# Covering the helical face of a Fis family regulator: a minibinder page

The surface covered by the binder is largely helical, with a few loop residues at its edges. It mixes greasy patches, including a tryptophan, with many arginines and a few acids. The target is a Fis family transcriptional regulator from Demequina, possibly only one domain of it, and the binder is an 80-residue minibinder. Every structure and outcome below was computed, by comparing a model's predictions of the interface, and nothing was measured.

Target sequence: MRWEALFRDLEAQADAQADEQWRHEVAERTRGERASVTVAARVAAARGGSVSAVLRDGTRVSGVLVDSGGDWALVTDGGRQHLVSLASVAVLDGLPRRADVLSAVESRLSIAHALRALSRERARVAVRTGVEVAGVIVGVGADHINVLTDAGVTTTVPLASILEVAQG

Starting binder: SDDELEELMELMELIKEDLIKTKPRLKKVQKRLKESDGEEDEEEREEDEELAYYLKRQIERLMRIFEFVAQEMMDEMMSQ

In the starting design, two binder helices lay on this surface. Helix 1 placed E4, E7 and E10 near the target's R108, H113, R116 and R120, and L11, L14 and I15 near its V105 and R108. Helix 2 ran from the target's R23 and W22, through D100 and E106, to A117 and R120. Each mutant was built on the incumbent, the best design so far, and its mutations were kept only if it came out ahead.

## Around R23, V105 and the S103 loop

The first mutant carried R25N on helix 1 and E47V on helix 2. It came out ahead in the prediction and became the incumbent. R25 had only brushed the target's A18 and D19, whereas N25 packed on W22. E47 had made slight contact with the target's R23; V47 packed on R23, H24 and A27. A small nonpolar side chain probably suited A27 better than an acid did, though the two mutations were not separated.

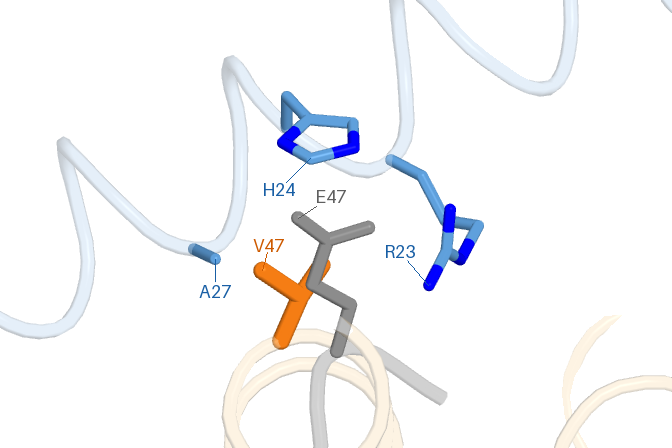
Close-up of E47V near the target's R23, H24 and A27, with the old side chain in gray, the new one in orange and the target's residues in blue. Here and below, any dashes link polar atoms that lie close in one sampled model; the description keeps to bonds found in a majority of the models.

Next came D3E and L62V. This mutant was a better predicted binder than the incumbent and replaced it. Residue 3, near the start of helix 1, had no steady contact in either form. On helix 2, L62 had only grazed the target's S103 and V105, while V62 packed on V105, and the binder's L14 gained contact with A104. The shorter side chain may simply have fitted better here.

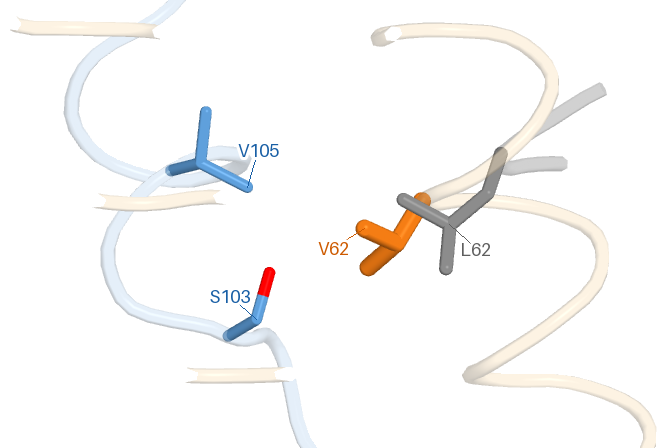
Close-up of L62V beside the target's S103 and V105.

Q58M and R61T followed, both on helix 2. The pair came out ahead in the prediction and was carried forward. Q58 had made light contact with the target's V101 and S103; M58 packed on W22, V101, L102 and S103. R61 gave up salt bridges with the target's D100 and E106, but T61 hydrogen-bonded to R47 and still packed on E106. The likeliest gain was methionine's larger nonpolar surface against W22 and its neighbours, although no mutant tested it alone.

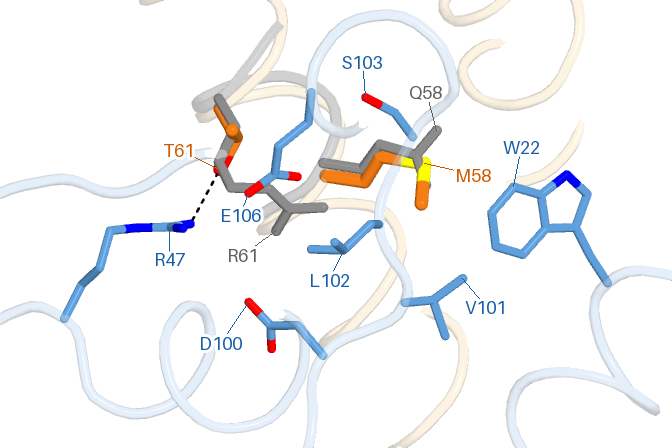
Close-up of Q58M and R61T with the target's W22, R47, D100, V101, L102, S103 and E106.

## The W22 pocket and the W3/F7 patch

M58A, F66M and E72Q were then combined. The mutant was a far poorer predicted binder, and the incumbent stayed. All three positions had been in use: M58 on the target's W22 and the V101–S103 loop, F66 on its W3 and F7, and E72 on A117 with a salt bridge to R120. The model no longer placed the binder reliably, so no new contacts can be read. Alanine is much smaller than methionine and would be expected to fill less of the space beside W22.

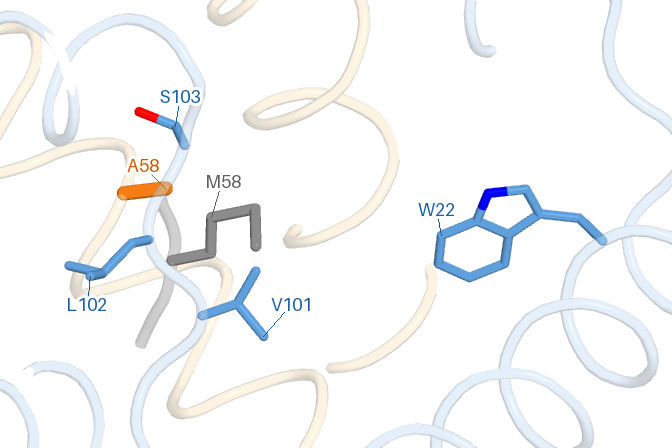
Close-up of M58A near the target's W22, V101, L102 and S103.

Another mutant joined E43T, E50D and F66K. It came out far behind the incumbent in the prediction and was dropped. E43 had no steady contact, E50 packed on the target's T30 and paired with R98, and F66 packed on W3 and F7. The mutant's own pose was too uncertain to interpret. F66K put a charge where an aromatic ring had met two others, a plausible cost, but E50D may have contributed.

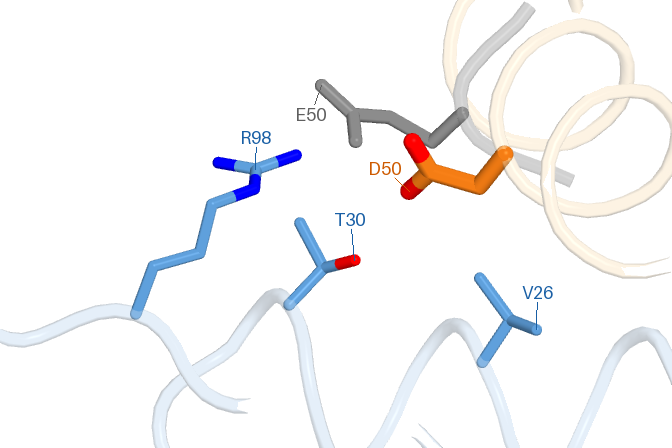
Close-up of E50D, laid onto the earlier design's pose, near the target's V26, T30 and R98.

L51M and F66M were tried together. The prediction was essentially level with the incumbent, which was kept. M51 packed on the target's W22, R23 and V26 just as L51 had. M66, however, lost F66's contacts with W3 and F7, and the binder's M12, K16 and L19 lost theirs with W3, L6 and L10. Since the result hardly moved, this patch may matter less than the W22 side, or its loss may have been offset elsewhere.

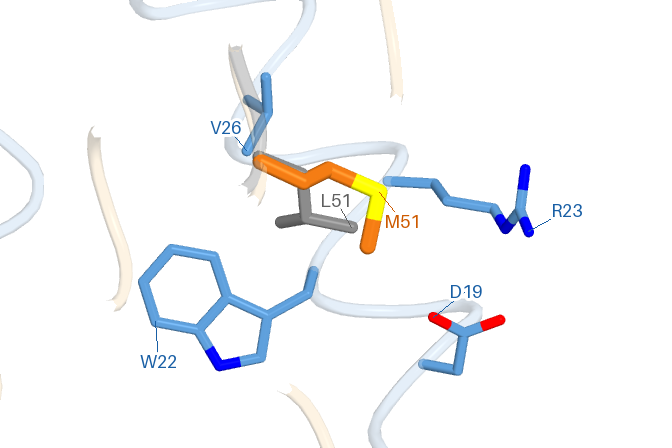
Close-up of L51M near the target's D19, W22, R23 and V26.

## The far end of helix 2: L109, A117 and R120

F68M and E76M both changed the later part of helix 2. The mutant was a far poorer predicted binder, so neither was kept. F68 had packed on the target's L109 and A117; M68 kept only L109. E76 had formed a salt bridge with R120, and M76 touched nothing steadily. An uncharged methionine cannot replace that charge pairing, though the share owed to each mutation is unknown.

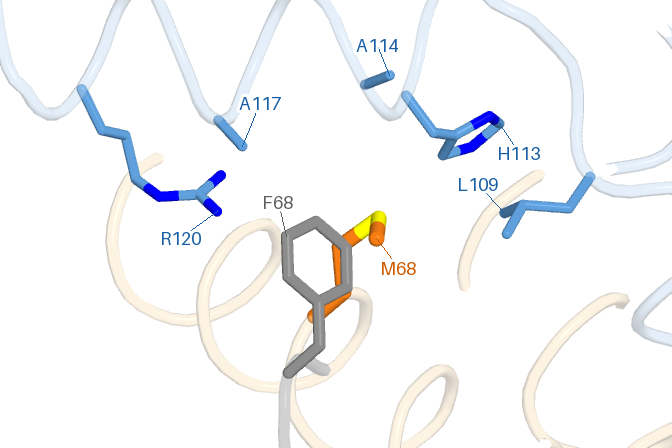
Close-up of F68M near the target's L109, H113, A114, A117 and R120.

L55F and E76R came next. The mutant fell far behind the incumbent in the prediction. L55 had packed on the target's W22, and E76 had paired with R120. With no dependable pose for the mutant, the reading rests on chemistry: E76R set a positive charge near a positive R120, which would be expected to repel it.

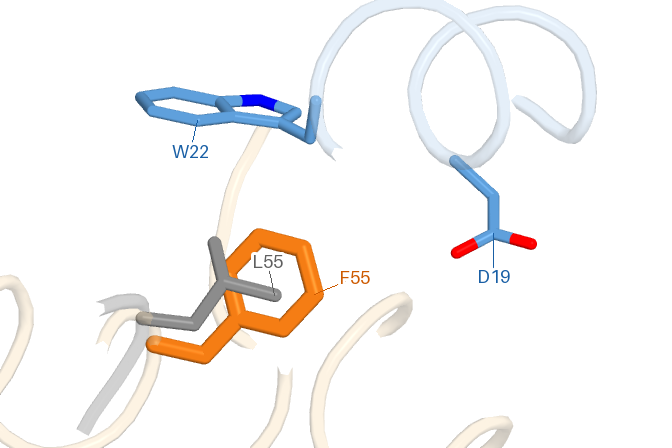
Close-up of L55F near the target's D19 and W22.

The following mutant held L55M and E72A. It was far poorer as a predicted binder, and the incumbent remained. M55 still packed on the target's W22. E72, by contrast, had packed on A117 and paired with R120, while A72 made only slight contact with R120. Losing the acid is the more visible change, but the pair does not prove it was the cause.

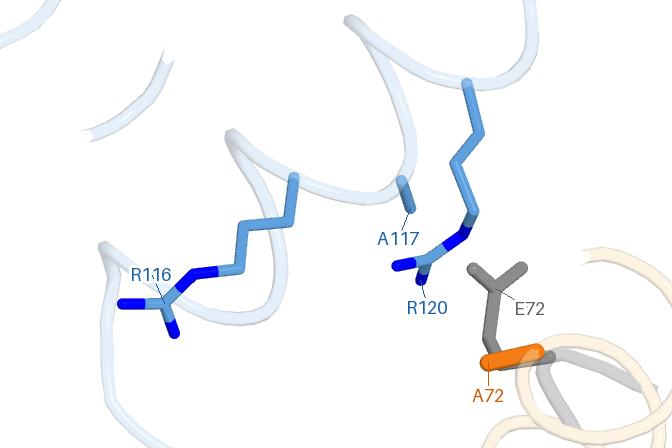
Close-up of E72A near the target's R116, A117 and R120.

I65M and F68A altered two neighbouring greasy contacts. This mutant, too, came out far behind in the prediction. I65 had packed on the target's V105, E106 and L109, and F68 on L109 and A117. The mutant's pose was not trustworthy. F68A removed most of a large nonpolar side chain, which probably left L109 and A117 less well covered.

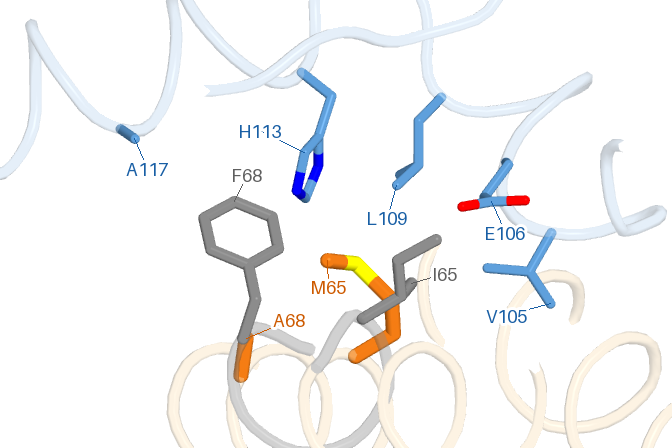
Close-up of I65M and F68A near the target's V105, E106, L109, H113 and A117.

## Along helix 1

E7R and K28D both reversed a charge. The mutant was a far poorer predicted binder and was not carried forward. E7 had hydrogen-bonded to the target's H113 and paired with R116; R7 packed against R116 with like charges close together. K28's slight contact with A16 and D19 disappeared. Repulsion at R116 is a reasonable explanation, with K28D as a possible contributor.

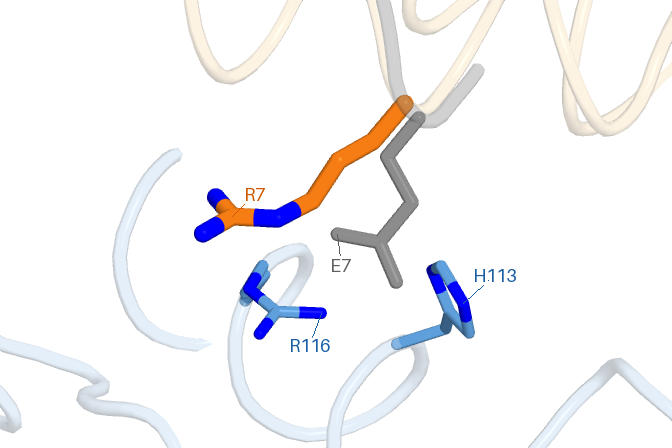
Close-up of E7R near the target's H113 and R116.

K16F on helix 1 was paired with A70N on helix 2. The prediction put the mutant far behind the incumbent. Yet K16 had packed only on the target's L6, whereas F16 packed on W3, L6 and F7, and N70 gained a hydrogen bond to W3. The one listed loss was the binder's L19 against L10. These contacts do not explain the result.

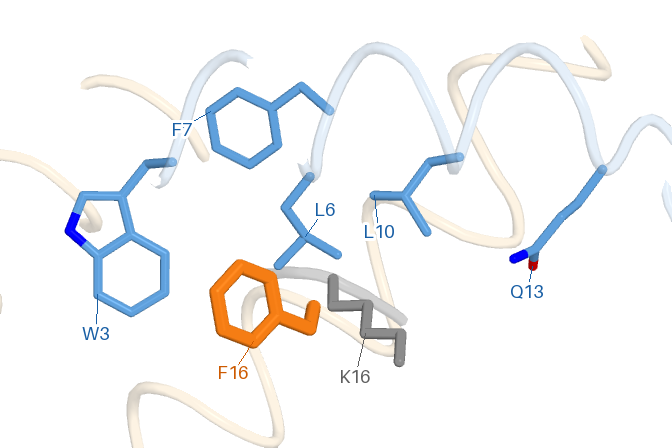
Close-up of K16F near the target's W3, L6, F7, L10 and Q13.

M12V and E50R were combined next. The mutant came out far behind in the prediction, leaving the incumbent in place. M12 had packed on the target's W3, and E50 had packed on T30 and paired with R98. No reliable pose emerged. E50R would be expected to turn an attraction to R98 into a repulsion, but M12V was not tested apart.

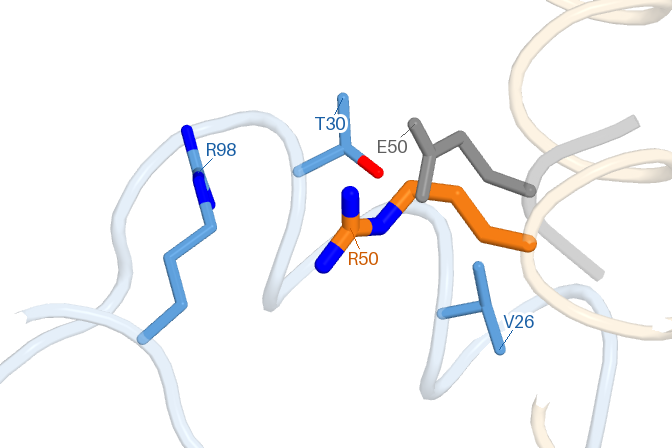
Close-up of E50R near the target's V26, T30 and R98.

L8K and K23E were the next two mutations. Together they made a far poorer predicted binder. L8 had only skimmed the target's R120, while K23 had formed a salt bridge with E11. The model lost confidence in the pose. Both swaps placed like charges near each other, lysine by R120 and glutamate by E11, which probably worked against binding in the prediction.

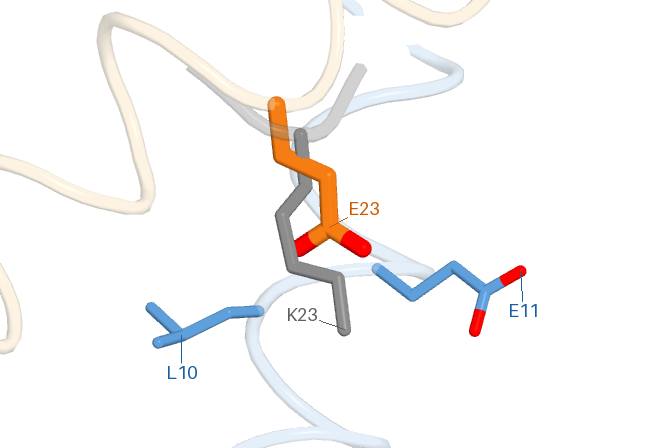
Close-up of K23E near the target's L10 and E11.

## Charged neighbours: D67, D19 and D100

R64F and M77L changed helix 2 again. The mutant was far behind the incumbent in the prediction. R64 had paired with the target's D67 despite sitting near the like-charged R47, and M77 had no steady contact. No new pose was clear enough to describe. Phenylalanine cannot form a salt bridge with D67, so that loss is the likelier cause.

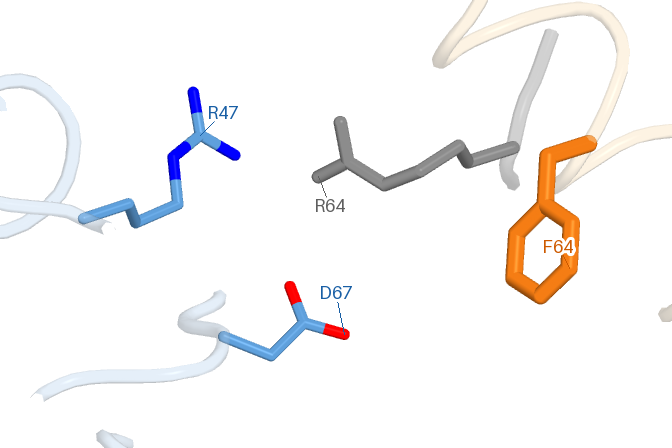
Close-up of R64F near the target's R47 and D67.

T22V, R32W and E44D came as a set. The mutant was a far poorer predicted binder and was set aside. T22 had packed on the target's W22, R32 had paired with D19 while lying near R23, and E44 had barely met R23. The new pose was uncertain. R32W removed the positive charge facing D19, a probable cost, although the three were never separated.

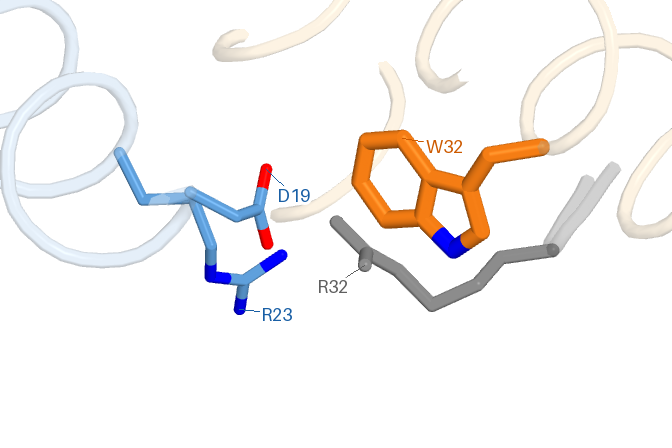
Close-up of R32W, laid onto the earlier design's pose, near the target's D19 and R23.

R57I and E76F were tested together. The mutant came out far behind in the prediction. R57 had hydrogen-bonded to the backbone of the target's A44 and paired with D100, and E76 had paired with R120. The mutant could not be placed with confidence. Both replacements were nonpolar and could keep neither salt bridge, which fits the drop.

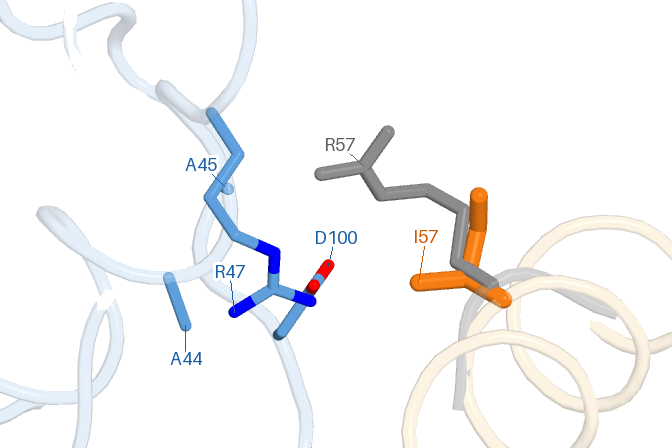
Close-up of R57I near the target's A44, A45, R47 and D100.

## Beside W22 and R29

L51M returned alongside Y54E and D75A, all on helix 2. The mutant was a better predicted binder and became the incumbent. M51 again kept L51's contacts with the target's W22, R23 and V26, and residue 75 only brushed R120 before and after. Y54 had packed on V26 and hydrogen-bonded to R98; E54 hydrogen-bonded to W22 and paired with R29. The new acid facing R29 probably helped most, though Y54E was never tried alone.

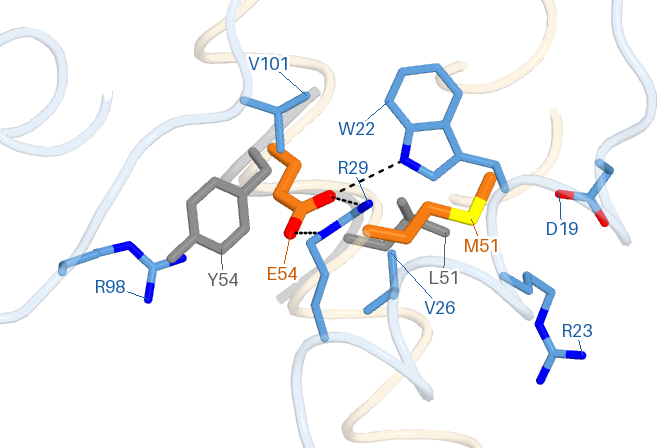
Close-up of L51M and Y54E near the target's D19, W22, R23, V26, R29, R98 and V101.

This last incumbent was the best design overall, and was predicted to be far better than the start.

Final binder: SDEELEELMELMELIKEDLIKTKPNLKKVQKRLKESDGEEDEEEREVDEEMAYELKRMIETVMRIFEFVAQEMMAEMMSQ

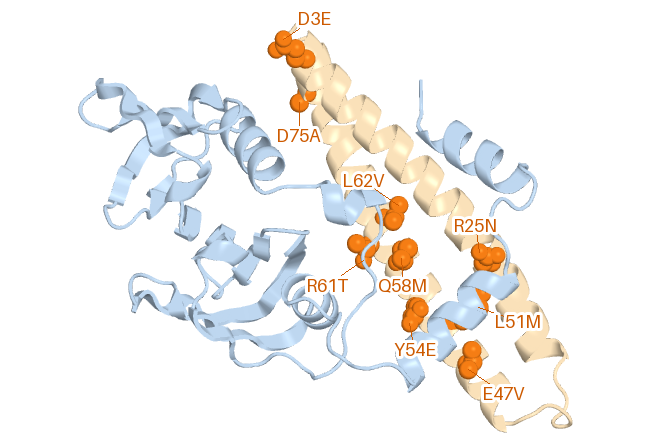
The whole final complex, with the target in pale blue, the binder in pale orange and the side chains that differ from the start as orange spheres.

## What this target wants from a binder

The predictions favor a greasy strip on helix 2 with acids set against the target's arginines. Near W22, residue 51 tolerated leucine or methionine, and M58 and V47 came in with gains. L55 is best left alone, though both of its replacements arrived with the loss of an acid. Further along, I65 and F68 cover V105, L109 and A117, and both mutants that changed F68 fell far behind.

Acids are favored at E7, E50, E54, E72 and E76, facing H113, R98, R29 and R120. Every change at E7, E50, E72 or E76 came with a large predicted loss, always in company. Basic residues are favored where the target is acidic: K23 by E11, R32 by D19 and R57 by D100. R64 seems worth keeping too, although its pairing with D67 was not listed in the final design.

The W3/F7 patch is less clear. F66M was neutral in one pairing and part of a large loss in another, and extra aromatic contact from K16F came with no gain. What to avoid is plainer: positive charge facing R98, R116 or R120, and nonpolar side chains in place of paired charges. R61T is the caution, since there a mutant that gave up two salt bridges still came out ahead.